Researcher: The target is a UBC core domain-containing protein: MLWNAVIFGPDDTPWDGGTFKLTLHFAEDYPNKPPTVRFVSRMFHPNIYADGSICLDILQNQWSPIYDAAAILTSIQSLLCDPNPNSPANSEAARLFSENKREYNRRVREIVEQSWTAD
The starting antibody Fv is: VH: EVQLQESGAELVRPGTSVKMSCKAAGYTFTFYTMGWVKQRPGHGLEWIGDIWSFKDFTNYNEKFKGKATLTADTSSSTAYMQLSSLTSEDSALYYCARSIIASPSYFDYWGQGTLVTVSA VL: DIVMTQSPASLSASVGETVTITCRASENIGNILTWYQQKQGKSPQLLVYNADDLAEGVPSRFSGSGSGTQFSLKINSLQPEDFGSYYCQHKTIFLSTFGTGTKLEIK

Folding the sequences together gives this model.
Amino acid sequence: MLWNAVIFGPDDTPWDGGTFKLTLHFAEDYPNKPPTVRFVSRMFHPNIYADGSICLDILQNQWSPIYDAAAILTSIQSLLCDPNPNSPANSEAARLFSENKREYNRRVREIVEQSWTAD
Amino acid sequence: EVQLQESGAELVRPGTSVKMSCKAAGYTFTFYTMGWVKQRPGHGLEWIGDIWSFKDFTNYNEKFKGKATLTADTSSSTAYMQLSSLTSEDSALYYCARSIIASPSYFDYWGQGTLVTVSA
Amino acid sequence: DIVMTQSPASLSASVGETVTITCRASENIGNILTWYQQKQGKSPQLLVYNADDLAEGVPSRFSGSGSGTQFSLKINSLQPEDFGSYYCQHKTIFLSTFGTGTKLEIK
């Protein structure tokens, strides 16, 4: 079962104003295993791979069957606010987040703008 | 700025219950879990449990099941812990502590602690 | 159940000395190990996470190391403000266990 979802960039962050598309694929073994979650929108974030897949513990080894789609999407919004630069899926984003926050924020603002017009 | 403000000290009698609070400020309450930690002199730190307010998802240390009840009110950004059937072993300092739901391996901010004294 | 054991339980040291505190897990926990410092009368404060990552604002004289079941916190050139208690922790979204604690006292 495939869902299309949209999340909004959290308030008071560089992501604010962003509208980001994701897909959630719920396999036959859901909720015993997590869905596969992938950003369709282009992202620039320490824990989001170039192909849109997400390095997030609750989608992997800390999954619980109690998590529904809303909980998963809320967790992803939390990840946007609080990246983990020490487990990078995007080394450039992780480096900028740690070493040059001004440039990181500028890159994020470009992504936010792209979210308004890109597919 | 992140702030965790715990409720004031409690002096209570054995066999009763007490409910303490931890009011959060400076962050999106539902993006984080709230943990509770007990400290008695000579016993170090003991984890009681965690609550994620978004789904009222709770996990308890087995030792504290039936003793502690964790709740949260997202509208006031406040977490609560109730301790029941109090004994002298429950006299302790109780901390609330925040953890990031997306990176849950540590507590990044702690409250100041609530002192509970159980006295006949 | 995972048991976290710290050693020593207490130690005395002088300002300027280098000390090492250890934490042993009863089973393999990878690098999911956190250190806290608790000064007398204060709340615990995050010191190290993921075994060797310093929290923001923590002086570079602190360092963490280890993986699997054996972990260490090293404090180079002790300062007066470093005396207090130290706790290790293993934590997931489902459970948490603190180490037994180490009290570091001025000699």
Where is the site?

Modeller: It spans helical residues Asp57, Ile58 and much of Ala71 to Cys81, plus loop residues including Pro10, Leu56, Asn61, Gln62, Ser64, Ile66 to Asp68, Asp82 and Asn86. Target residues carry no prefix, H: and L: mark the antibody's heavy and light chains, and numbering is sequential along each. Every structure and binding effect here is computed, and however plausible, none is measured.

Researcher: The first trial is H:Ile101→Gly, in CDR-H3. How does it fare?

Modeller: It underperforms the start in silico. Glycine removes a hydrophobic side chain and may loosen the loop, but neither design docks reliably, so contacts cannot explain the result.

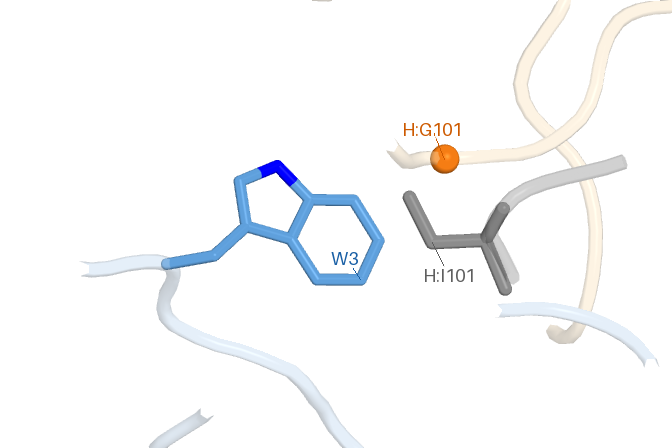
H:Ile101→Gly near target Trp3, with the old binder laid onto the new pose; the old side chain is gray, the new orange and the target's residues blue. These views use one predicted model apiece and draw its polar contacts as dashes; the description keeps to bonds found in a majority of the models.

Researcher: What about H:Ile100→Ala/L:Ile93→Phe, in CDR-H3 and CDR-L3?

Modeller: The prediction is essentially unchanged. One hydrophobic side chain shrinks, another grows, and the binding mode stays uncertain. The start remains the current lead.

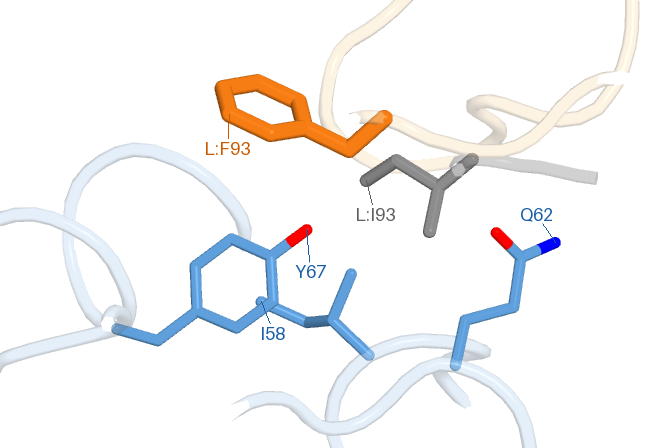
L:Ile93→Phe with target Ile58, Gln62 and Tyr67.

Researcher: And H:Phe31→Gly, in CDR-H1?

Modeller: That is expected to hurt. It strips away a large nonpolar surface, though without a dependable pose I cannot name a lost contact.

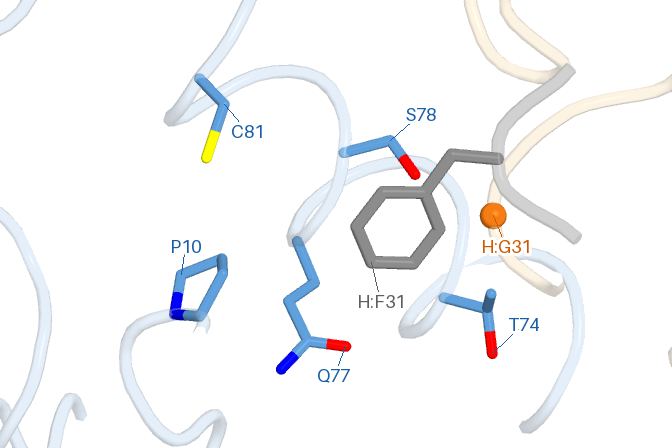
H:Phe31→Gly with target Pro10, Thr74, Gln77, Ser78 and Cys81.

Researcher: How does H:Lys55→Ser do, in CDR-H2?

Modeller: It underperforms in silico. A long, positive side chain becomes short and neutral. Charge may matter here, but the docking is too uncertain to tell.

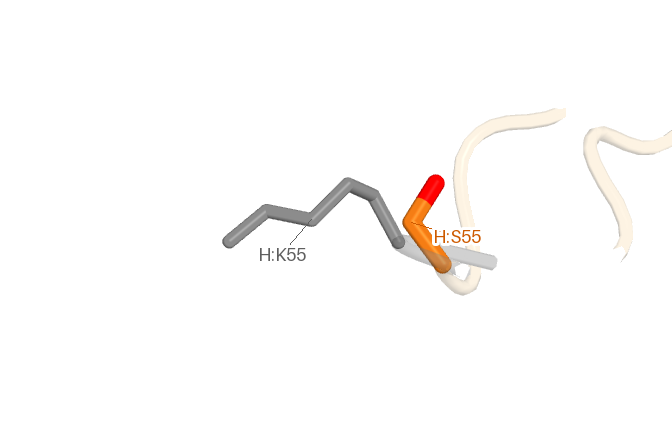
H:Lys55→Ser, with the old binder laid onto the new pose and no target residue close enough to draw.

Researcher: What does H:Phe31→Thr do?

Modeller: Threonine is also expected to hurt, and the pose is still unresolved. Since both smaller replacements fall behind, I infer that the ring's bulk is useful.

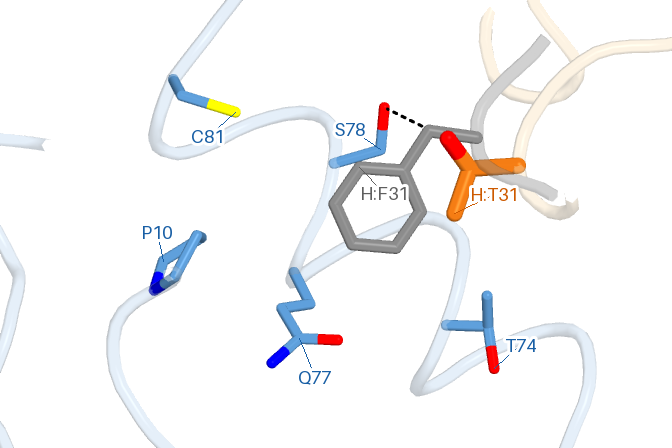
H:Phe31→Thr with target Pro10, Thr74, Gln77, Ser78 and Cys81.

Researcher: Next door in CDR-H1, what about H:Tyr32→Asn?

Modeller: It comes out about level in silico. A small amide replaces the phenol, no reliable pose emerges, and the current lead is still the start.

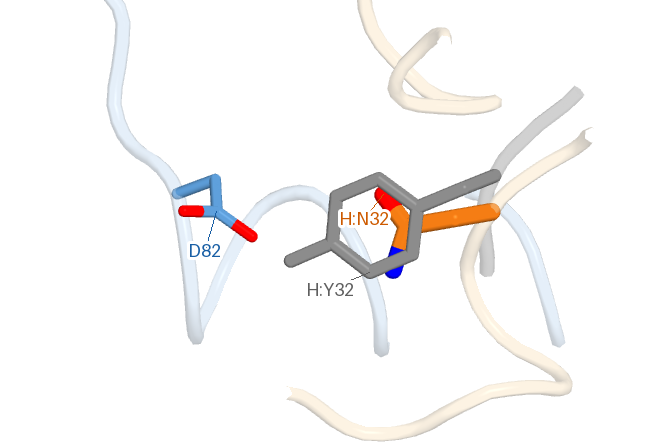
H:Tyr32→Asn with target Asp82.

Researcher: And L:Phe94→Asp, in CDR-L3?

Modeller: It outperforms the start by a wide margin in silico and becomes the current lead. The complex now has a credible pose, in which L:Asp94 hydrogen bonds to Ser64. A carboxylate can accept a bond from the serine hydroxyl, which phenylalanine's ring cannot match, and that may help fix the antibody's position.

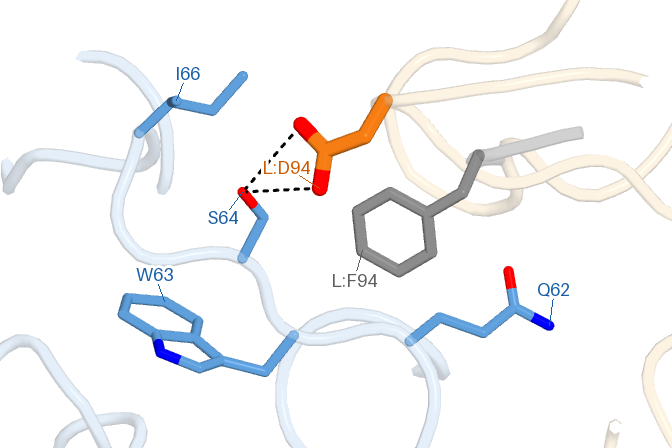
L:Phe94→Asp with target Gln62, Trp63, Ser64 and Ile66.

Researcher: On that background, how does H:Tyr32→Arg/H:Lys55→Ile fare?

Modeller: The pair is expected to hurt. At H:32, a hydrogen bond to Asp82 becomes a salt bridge, but H:55 gives up its salt bridge with Asp68 and only grazes Ala71. New contacts with Thr74 and Asp57 appear, while hydrogen bonds to Ser78 and Gln62 and packing on Ser75 vanish. Losing the lysine may be costly, as the serine swap suggests, but this trial cannot apportion blame.

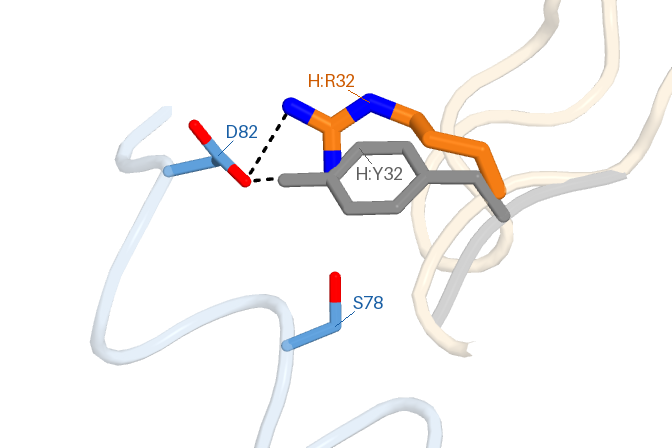
H:Tyr32→Arg with target Ser78 and Asp82.

Researcher: What about H:Pro104→Leu/L:Leu54→Phe, in CDR-H3 and CDR-L2?

Modeller: That underperforms badly in silico. The proline rests against Ile58 and Gln62, whereas leucine only brushes Asp57. L:54 loses its faint touch on Asn86. CDR-H2 aromatics gain packing on Tyr67 and Ala71, but contacts with Ser75, Asn61 and Gln62 are lost elsewhere. Proline's rigidity may shape CDR-H3, although either swap could be responsible.

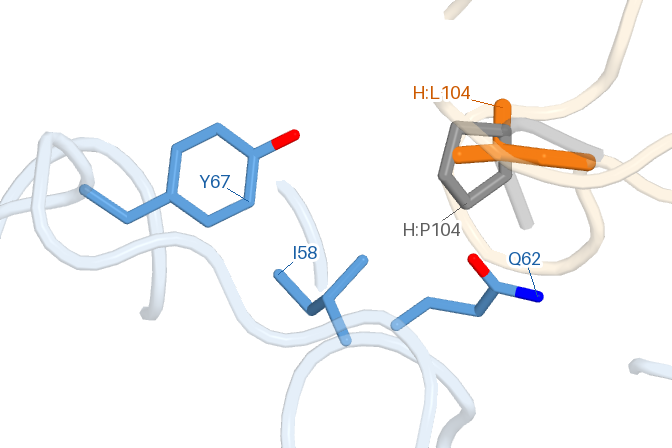
H:Pro104→Leu with target Ile58, Gln62 and Tyr67.

Researcher: And H:Phe31→Leu/H:Ala102→Ile, in CDR-H1 and CDR-H3?

Modeller: They are expected to hurt severely, and the pose becomes unreliable. In the current lead, H:Phe31 lies against Pro10, Thr74, Gln77, Ser78 and Cys81, with a backbone hydrogen bond to Ser78, while H:Ala102 sits against Ser75. Leucine may cover that broad patch poorly, or branched isoleucine may crowd the helix.

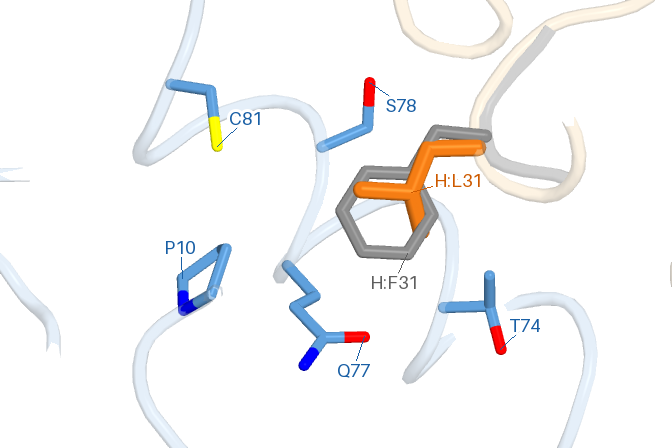
H:Phe31→Leu with target Pro10, Thr74, Gln77, Ser78 and Cys81.

Researcher: How does L:Ile32→Gln do, in CDR-L1?

Modeller: It underperforms the current lead in silico. Isoleucine's packing against Gln62 gives way to a hydrogen bond with the Asn61 backbone. L:Lys91 gains a backbone bond to Gln62 and H:Ala102 reaches Leu79, but L:Asn31 and L:Asn50 lose their bonds to Asn61 and Gln62. The added amide seems to disturb an existing polar network.

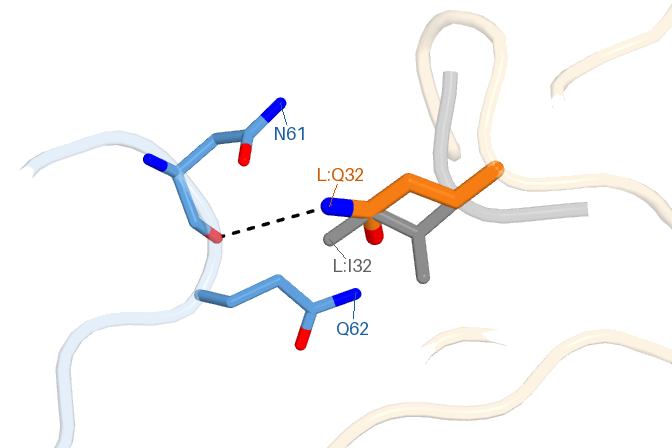
L:Ile32→Gln with target Asn61 and Gln62.

Researcher: What about H:Phe54→Gly/H:Phe57→Tyr, both in CDR-H2?

Modeller: Together they are expected to help, and both enter the current lead. H:54 gives up its packing on Ala70, while tyrosine keeps an aromatic ring against Ile66. H:Ile101 gains packing on Thr74 and a backbone hydrogen bond to Tyr67. Removing a bulky ring may let CDR-H3 settle closer, but neither swap appears alone, so neither can take the credit.

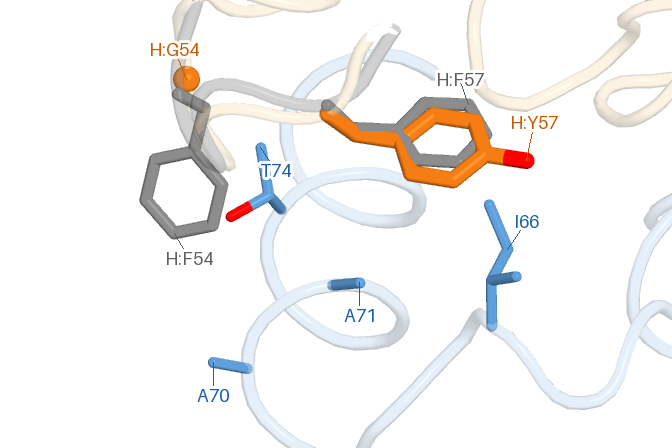
H:Phe54→Gly/H:Phe57→Tyr with target Ile66, Ala70, Ala71 and Thr74.

Researcher: And H:Ala102→Gln?

Modeller: In silico it far outperforms the current lead and takes its place. Alanine reaches only Ser75. Glutamine fits against Leu56, Ser75, Ser78 and Leu79, and hydrogen bonds to Ser78 and to the backbone of Ser78 and Asp82. H:Ser103 also settles against Asp57. The recess appears to suit a slender side chain with a polar tip, enough to outweigh the bonds that H:Tyr32, L:Tyr49 and L:Leu54 lose to Asp82, Asn84 and Asn86.

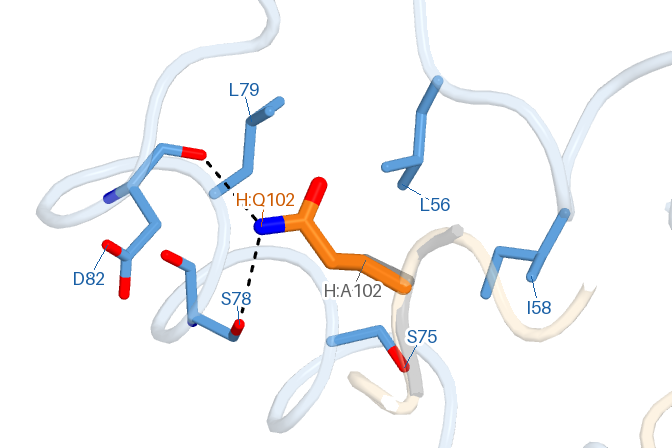
H:Ala102→Gln with target Leu56, Ile58, Ser75, Ser78, Leu79 and Asp82.

Researcher: What does H:Gln102→Leu/H:Pro104→Ser do?

Modeller: It is expected to hurt a great deal, and no trustworthy pose remains. Leucine lacks the amide for bonding around Ser78 and Asp82, and serine is more flexible than the proline that meets Ile58 and Gln62. Either could undo the fit.

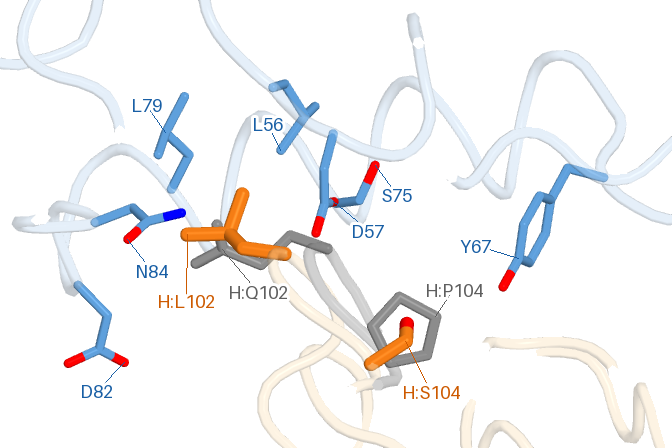
H:Gln102→Leu/H:Pro104→Ser with target Leu56, Asp57, Tyr67, Ser75, Leu79, Asp82 and Asn84.

Researcher: How about H:Tyr57→Glu?

Modeller: Glutamate underperforms heavily in silico. Unlike tyrosine on Ile66, it finds no lasting contact. L:Asp94 picks up Ile66, but H:Gln102 loses packing on Leu56 and Ser78, and L:Ile32 on Gln62. A negative charge is probably a poor match for hydrophobic Ile66, especially with Asp68 nearby.

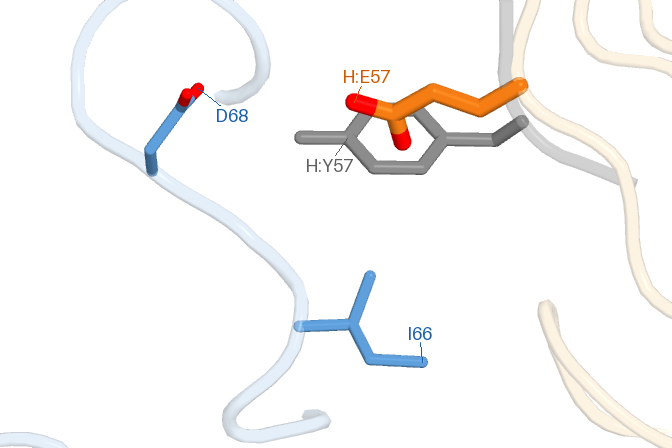
H:Tyr57→Glu with target Ile66 and Asp68.

Researcher: And H:Tyr57→Ile/L:Leu54→Pro?

Modeller: That pair is expected to hurt. Isoleucine only skims Ile66, and L:54 has no stable contact before or after. H:Trp52 gains Thr74, but H:Gln102 loses packing on Leu56, Ser75 and Ser78. With the glutamate result, this suggests H:57 needs a ring's reach, though the proline may contribute by altering CDR-L2.

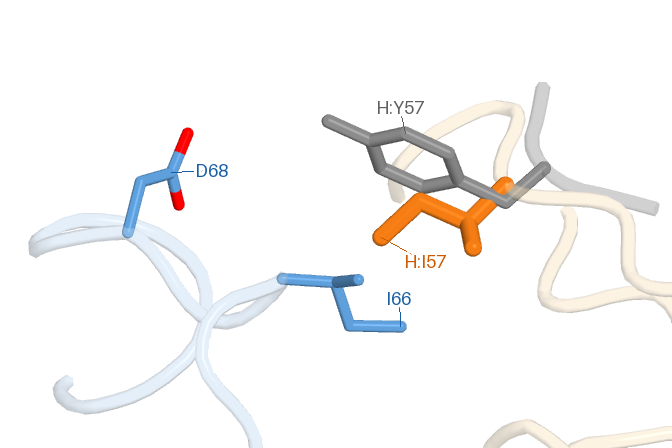
H:Tyr57→Ile with target Ile66 and Asp68.

Researcher: Which design is best overall?

Modeller: The one carrying H:Phe54→Gly/H:Phe57→Tyr/H:Ala102→Gln/L:Phe94→Asp. It far outperforms the start in silico and has a confidently predicted interface. Its sequence is: VH: EVQLQESGAELVRPGTSVKMSCKAAGYTFTFYTMGWVKQRPGHGLEWIGDIWSGKDYTNYNEKFKGKATLTADTSSSTAYMQLSSLTSEDSALYYCARSIIQSPSYFDYWGQGTLVTVSA VL: DIVMTQSPASLSASVGETVTITCRASENIGNILTWYQQKQGKSPQLLVYNADDLAEGVPSRFSGSGSGTQFSLKINSLQPEDFGSYYCQHKTIDLSTFGTGTKLEIK

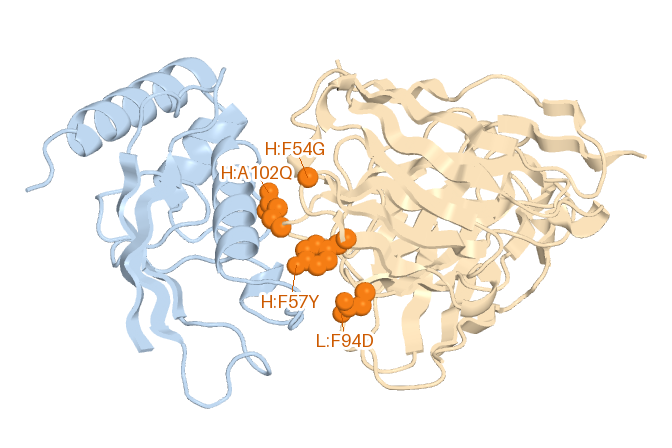
The final complex, with the target pale blue, the binder pale orange and side chains that differ from the start as orange spheres.

Researcher: So what does this target want from a binder?

Modeller: The predictions most clearly favor glutamine at H:102, combining packing and hydrogen bonds between Leu56 and the Ser75 to Asp82 stretch, and aspartate at L:94, bonding to Ser64. They favor aromatic rings at H:31, over Pro10 and the helix, and at H:57, against Ile66. H:54 can do without its ring, at least alongside H:Tyr57.

They also support keeping H:Lys55 opposite Asp68, H:Ile101 against Thr74 and Ser75, and L:Ile32 against Gln62, with L:Asn31 and L:Asn50 bonding to Asn61 and Gln62. H:Trp52 and L:Ile93 cover Tyr67 in the final model. H:Pro104 looks worth retaining, though that evidence comes only from paired swaps.

The predictions argue against shrinking H:31 or H:101, neutralizing H:55, placing an acid at H:57 and, less certainly, putting branched hydrophobic residues at H:102. They also warn against judging a swap by one new hydrogen bond or salt bridge, since it can come with losses elsewhere in the interface.